The site on this SCP2 domain-containing protein, from Bacteria, poses a mixed chemical problem. Leucine, isoleucine, phenylalanine and methionine side chains offer a greasy surface, but glutamine, serine, aspartate and arginine sit among them. A binder has to cover the first group without leaving the second poorly matched. Structures and outcomes here are both computed, not measured.

Target sequence: MIAESKKAKPARDRNKPDVSGPQAARTCEELLRSMPYGFNPGAAGGLEAVYQFEVTGSESFTAHLQIAGGICTYHSGPAAKPDVIVKTPADVWLAVSKGEIDGQQAFMTGKYKVDGDISLLLRLKSIFSG
Starting binder sequence: SDEFSEAKMLISYLEKNLDPKAAEELKEVLELVKAGRDREEVFRRYREVYDKYGRNPKIRSDLEFFREWLDRYFRQ

Backbone model:
Amino acid sequence: MIAESKKAKPARDRNKPDVSGPQAARTCEELLRSMPYGFNPGAAGGLEAVYQFEVTGSESFTAHLQIAGGICTYHSGPAAKPDVIVKTPADVWLAVSKGEIDGQQAFMTGKYKVDGDISLLLRLKSIFSG
Amino acid sequence: SDEFSEAKMLISYLEKNLDPKAAEELKEVLELVKAGRDREEVFRRYREVYDKYGRNPKIRSDLEFFREWLDRYFRQ
Repeated sequence: MIAESKKAKPARDRNKPDVSGPQAARTCEELLRSMPYGFNPGAAGGLEAVYQFEVTGSESFTAHLQIAGGICTYHSGPAAKPDVIVKTPADVWLAVSKGEIDGQQAFMTGKYKVDGDISLLLRLKSIFSG
Repeated sequence: SDEFSEAKMLISYLEKNLDPKAAEELKEVLELVKAGRDREEVFRRYREVYDKYGRNPKIRSDLEFFREWLDRYFRQ
């Protein structure tokens, strides 16, 4: 059976991904904590990677997302071995994630910075296509 | 953003942080795309770049993303 990818997804089930994505988040921390629920293991294609976020400005914290075995998990604090580090003001990352500003242009003009494997950053949109 | 934004971002990062010569040669591939050259010519030049620089795992990861981007570009 070819999947009915257009089917409405159940709301409010705590064991299901939150497919509202970044539009539901009020803060960068809420956004990052919600990302595992939007994770698409098919699009990840067996990827194993650690994404670290170093958030500054109106919020100040470090967190990381670990992808392994088709599962994405959120962790407070720095990772031992991140594959890519996103260094961003909270409001910039929220705006990029909500589509309010263009993420590629924000990168090119220095509104946020990336260290490590940038191809992992570029794949974020497809992997978390909530 | 324009349709080349992801490719430009990848090349800019590669130039500044990994290997400016690899970035220059990958930019030549992008310029062939922008010039409307056909898929076979673009992928032939891409393969030369991959063979030359793809032994470094960090560069190879970027080149593999660029290959996926080329596949998407020519599919539309």

The starting binder is a 76-residue minibinder that uses two helices. On helix 1, M9 covers target Q104, F107, L121 and L122, L10 rests on L122, and S12 meets M108. On helix 4, F65 and E68 work near target R123. Each trial below modifies the template, meaning the best design so far.

## Trial 1: E6 to glycine

Problem: E6 is on helix 1, making only light contact with target Q104 and L122. Quick sanity check on E6G: predicted gain, loss, or wash?

Solution: A predicted loss, so the template stays as it was. G6 comes without a reliable modelled pose, so there are no new contacts to read. Glycine removes both the side chain and its charge, and it tends to loosen helices, which may be the cause.

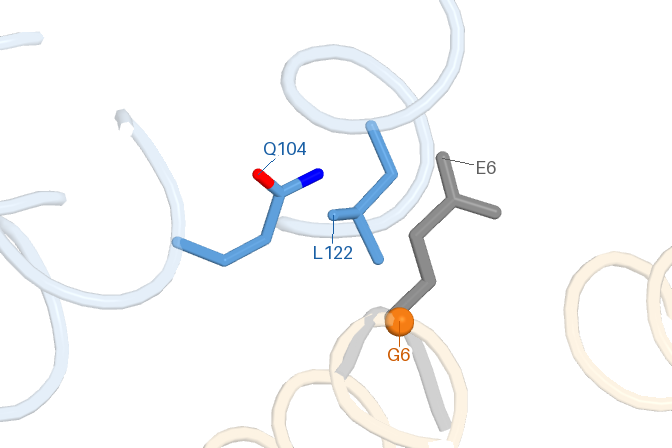
E6G near target Q104 and L122, with the old side chain gray, the new one orange and the target blue, laid onto the earlier design's pose. Throughout, dashed lines are the polar contacts of just the one model drawn; a bond that most other predictions lack is treated as absent in the text.

## Trial 2: four substitutions across three helices

Problem: A7Q and K21R change residues with no steady target contact. D62L replaces an acid close to target D117, a like charge. F65Y alters the ring that covers S119, L122 and R123. What does A7Q + K21R + D62L + F65Y do to predicted affinity?

Solution: Nothing meaningful; it is expected to hold steady, and the template is unchanged. L62 now rests on target I118 and Y65 keeps all three of F65's contacts, but S1 loses its backbone hydrogen bond to D102. Gains and losses may offset each other; the set can't say which.

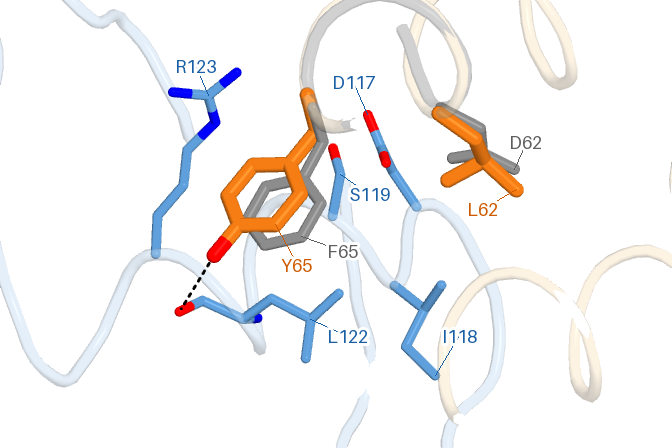
F65Y and D62L beside target D117, I118, S119, L122 and R123.

## Trial 3: D62 to alanine

Problem: D62, on helix 4, sits near target D117, and two negative charges should repel. After D62A, is the binder predicted to bind more or less avidly?

Solution: Less avidly, by prediction, and the template stands. Simple charge repulsion would have suggested the opposite. The variant has no dependable modelled pose, so the contacts don't explain the result.

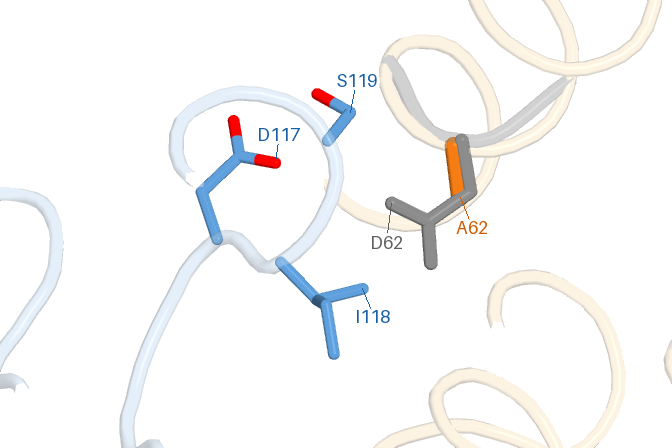
D62A with target D117, I118 and S119, laid onto the earlier design's pose.

## Trial 4: S5 to glycine

Problem: S5, near the start of helix 1, rests against target Q104. Determine whether predicted binding rises after S5G.

Solution: Yes, it is predicted to rise, and S5G joins the template. Yet G5 only grazes Q104, and S1 loses its backbone hydrogen bond to D102. The listed contacts shrink while the prediction improves, so they don't account for the gain.

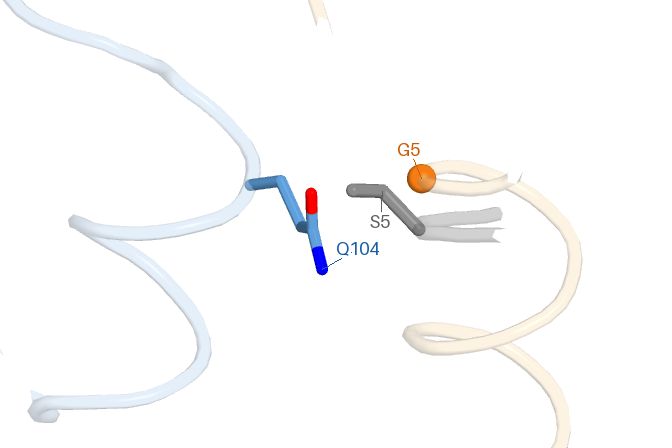
S5G beside target Q104.

## Trial 5: four substitutions, three on helix 4

Problem: S1A changes a loop residue with no steady contact. D62N removes the charge near target D117, F65A removes the ring over S119, L122 and R123, and E68Y replaces the partner in a salt bridge with R123. Would S1A + D62N + F65A + E68Y be predicted to bind better or worse?

Solution: Worse, apparently, and the template is kept. A65 only brushes S119, Y68 finds no steady partner, and N62 lightly touches I118. Losing a large ring and a salt bridge together is a plausible reason, though the set doesn't separate them.

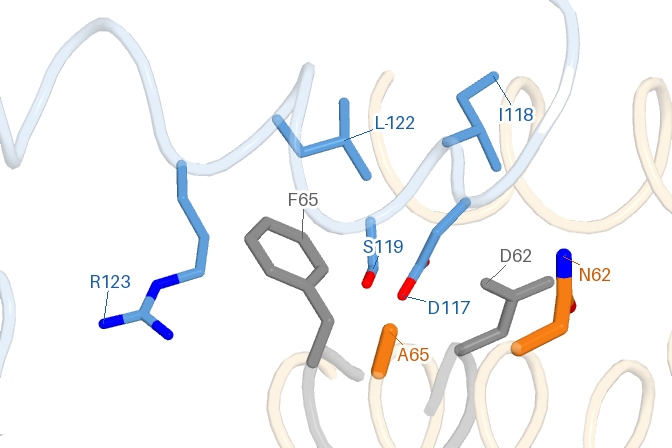
F65A and D62N near target D117, I118, S119, L122 and R123.

## Trial 6: F65 to tyrosine

Problem: F65 covers target S119, L122 and R123, a mix of polar, greasy and charged surface. What is F65Y, on its own, likely to do to predicted binding?

Solution: Likely enhance it, and F65Y is carried forward. Y65 keeps the same three neighbors. Tyrosine retains the aromatic ring and adds a polar hydroxyl, which may suit this mixed patch better.

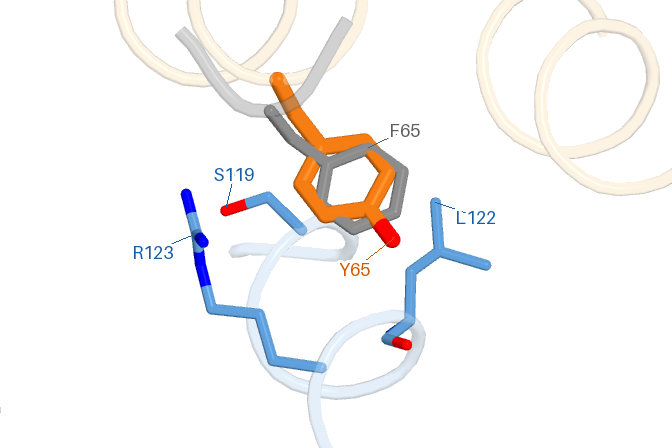
F65Y over target S119, L122 and R123.

## Trial 7: four substitutions on both helices

Problem: E6M and L10Y change residues resting on target L122. Y13R replaces a tyrosine that packs against F107, G116 and I118, its side chain hydrogen-bonding to the backbone of G116. Y65Q removes the ring just discussed. Quick sanity check on E6M + L10Y + Y13R + Y65Q: predicted gain, loss, or wash?

Solution: A large predicted loss; the template stays put. None of the four new residues has a trustworthy modelled position. Two aromatic rings disappear at once, a likely contributor, but no single substitution can be blamed.

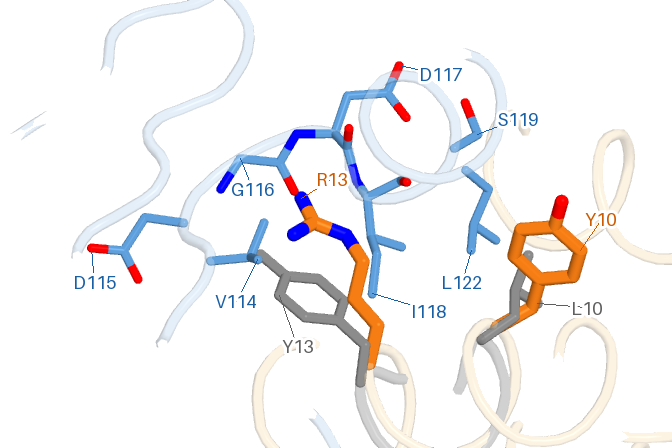
Y13R and L10Y near target residues V114 to S119 and L122, laid onto the earlier design's pose.

## Trial 8: G5 to tyrosine

Problem: G5 now only grazes target Q104, seemingly leaving space for something larger. What does G5Y do to predicted affinity?

Solution: Lowers it, by a wide margin, so G5 remains. The model gives Y5 no settled place. The likely reason is bulk: a large ring may not fit where glycine does.

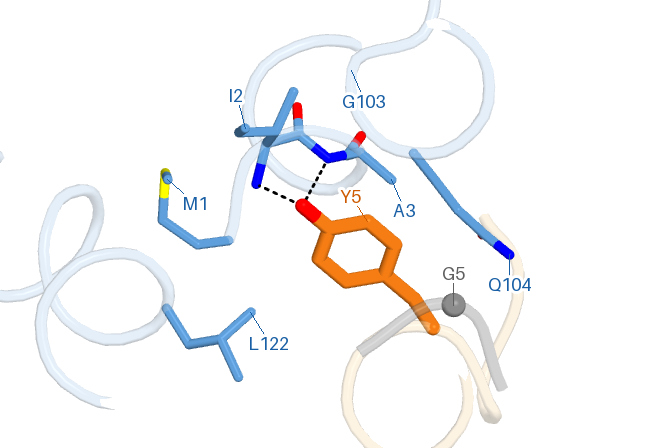
G5Y with target M1, I2, A3, G103, Q104 and L122.

## Trial 9: G5 to alanine

Problem: Alanine adds just one methyl group to G5, which lightly touches target Q104. After G5A, is the binder predicted to bind more or less avidly?

Solution: Less avidly, it seems, and glycine is retained. A5 actually presses more firmly against Q104, so added contact doesn't bring a better prediction. Even a small side chain may be more than this position favors.

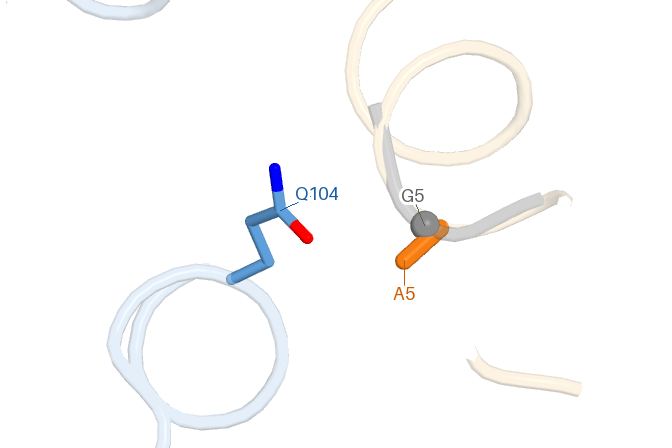
G5A beside target Q104.

## Trial 10: Y13 to histidine

Problem: Y13, on helix 1, packs against target F107, G116 and I118, and its side chain hydrogen-bonds to the backbone of G116. Determine whether predicted binding rises after Y13H.

Solution: Yes, it is predicted to rise strongly, and H13 enters the template. H13 keeps F107 and I118, adds V114, and hydrogen-bonds to the backbone of V114 instead of G116. A smaller aromatic ring that still forms a hydrogen bond may suit this spot better.

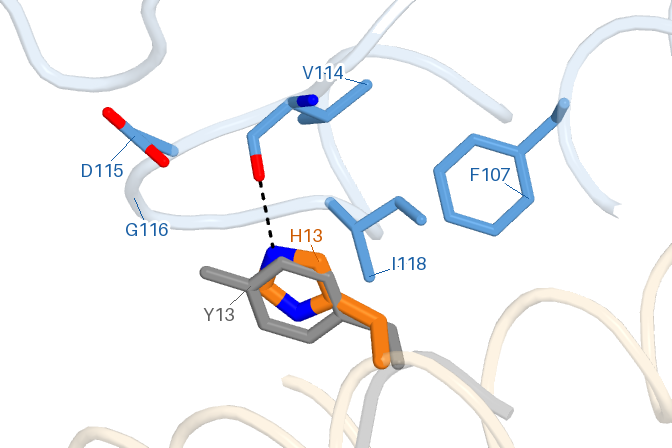
Y13H among target F107, V114, D115, G116 and I118.

## Trial 11: three changes at the front and one on helix 4

Problem: S1G alters a loop residue grazing target D102 and Q104, and G5S restores serine beside Q104. S12A trims a residue resting on M108, while D62E lengthens the acid near D117. Would S1G + G5S + S12A + D62E be predicted to bind better or worse?

Solution: Much worse, apparently; the template holds. This happens although G1 gains a backbone hydrogen bond to D102, S5 packs on Q104 and A12 still meets M108. E62 remains near D117's like charge, and E6 loses L122. The restored serine fits the earlier preference for glycine, but the set doesn't isolate it.

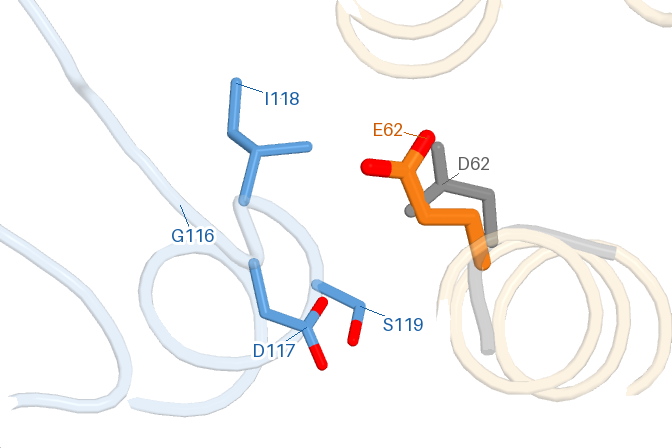
D62E near target G116, D117, I118 and S119.

## Trial 12: S61 to glycine

Problem: S61, on helix 4, hydrogen-bonds to target D117 and S119. What is S61G likely to do to predicted binding?

Solution: Likely diminish it, so S61 stays. G61 only brushes S119, and Y65 also loses a hydrogen bond to the backbone of L122. Without a side chain, glycine can't replace serine's hydroxyl, a reasonable explanation.

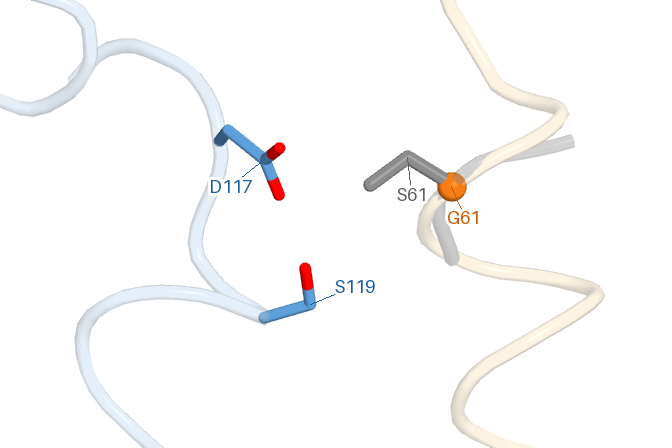
S61G beside target D117 and S119.

## Trial 13: two new phenylalanines, plus D2 and D62

Problem: D2E lengthens a loop acid that grazes target Q104. M9F replaces the methionine over Q104, F107, M108 and L122, S12F enlarges the serine on M108, and D62V removes the charge near D117. Quick sanity check on D2E + M9F + S12F + D62V: predicted gain, loss, or wash?

Solution: A heavy predicted loss, with the template unchanged. No new residue gets a convincing modelled pose. Two bulky rings on one helix face may crowd the surface, but the substitutions weren't tested apart.

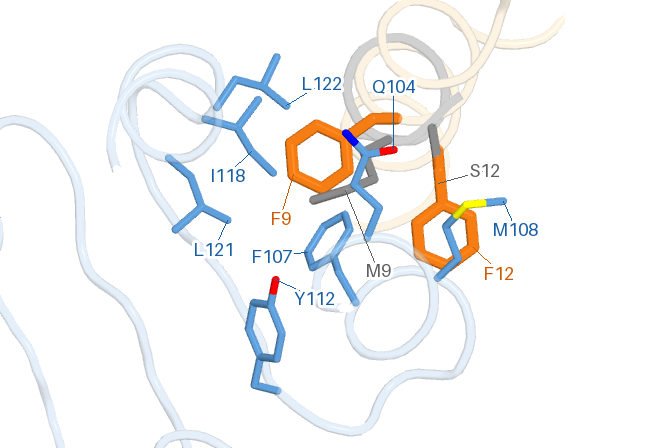
M9F and S12F near target Q104, F107, M108, Y112, I118, L121 and L122.

## Trial 14: D62 to asparagine

Problem: Asparagine is close to aspartate in size but uncharged, which tests the like charge beside target D117. What does D62N do to predicted affinity?

Solution: Nothing meaningful; it is expected to hold steady, and D62 stays. N62 lightly touches D117 and I118, while E6 loses its contact with L122. The nearby like charge seems to cost little here.

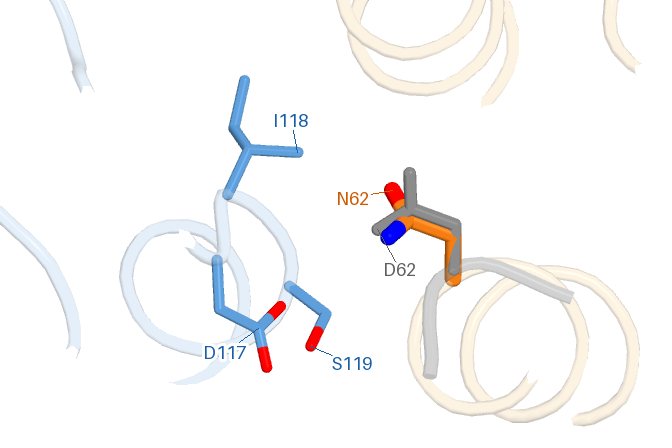
D62N with target D117, I118 and S119.

## Trial 15: a shorter acid and three helix 4 changes

Problem: E6D shortens an acid that packs on target L122. S61G again removes the hydrogen bonds to D117 and S119, D62S removes the charge near D117, and R75A changes a residue with no steady contact. After E6D + S61G + D62S + R75A, is predicted binding more or less avid?

Solution: More avid, it seems, and all four are carried forward. D6 keeps L122 and gains a hydrogen bond to Q104. G61 and S62 make only light contacts, and Y65 again loses its hydrogen bond to L122's backbone. D6's new bond may help, but the set leaves credit unassigned.

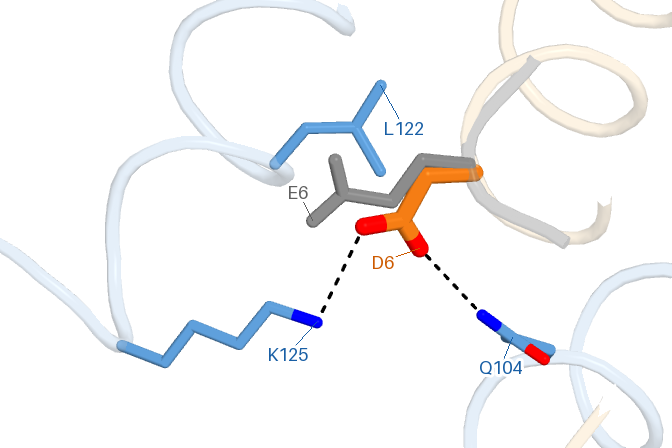
E6D near target Q104, L122 and K125.

## Trial 16: E68 to glutamine

Problem: E68, on helix 4, forms a salt bridge with target R123. Glutamine is similar in size but neutral. Determine whether predicted binding rises after E68Q.

Solution: No, it is predicted to fall, and E68 stays. Q68 has no steady target contact. Losing the negative charge opposite arginine is the likely reason.

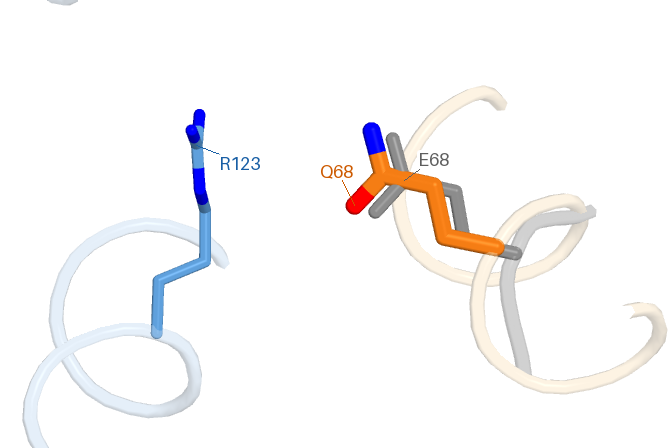
E68Q beside target R123.

## The final design

The best design is the template from trial 15, carrying S5G, F65Y, Y13H, E6D, S61G, D62S and R75A. It is predicted to be far better than the start, with a confident modelled interface.

Final binder sequence: SDEFGDAKMLISHLEKNLDPKAAEELKEVLELVKAGRDREEVFRRYREVYDKYGRNPKIRGSLEYFREWLDRYFAQ

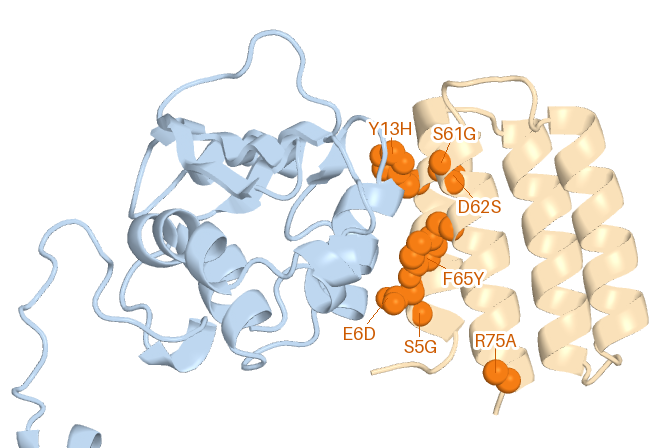
The whole final complex, with the target pale blue, the binder pale orange, and side chains that differ from the start shown as orange spheres.

## What this target wants from a binder

The predictions favor a helix 1 that keeps M9 and L10 on the greasy surface around F107, M108 and L122, with S12 against M108. Replacements there were tried only in groups, so their individual limits are unknown. Position 13 favors histidine over tyrosine: an aromatic ring that can also hydrogen-bond near V114. Position 5 favors glycine, and larger side chains are best avoided, even when they touch Q104 more. At position 6 an acid looks suitable; aspartate reaches Q104, though its benefit wasn't isolated.

On helix 4, position 65 favors tyrosine, whose ring covers S119, L122 and R123. Position 68 favors glutamate, whose negative charge pairs with R123. Position 61 is unsettled: glycine alone does worse, yet it is part of an improved set. Position 62 follows no simple charge rule, since alanine does worse and asparagine about the same. The broader lesson is to match size and charge locally, and not to treat more contact as a guarantee of better predicted binding.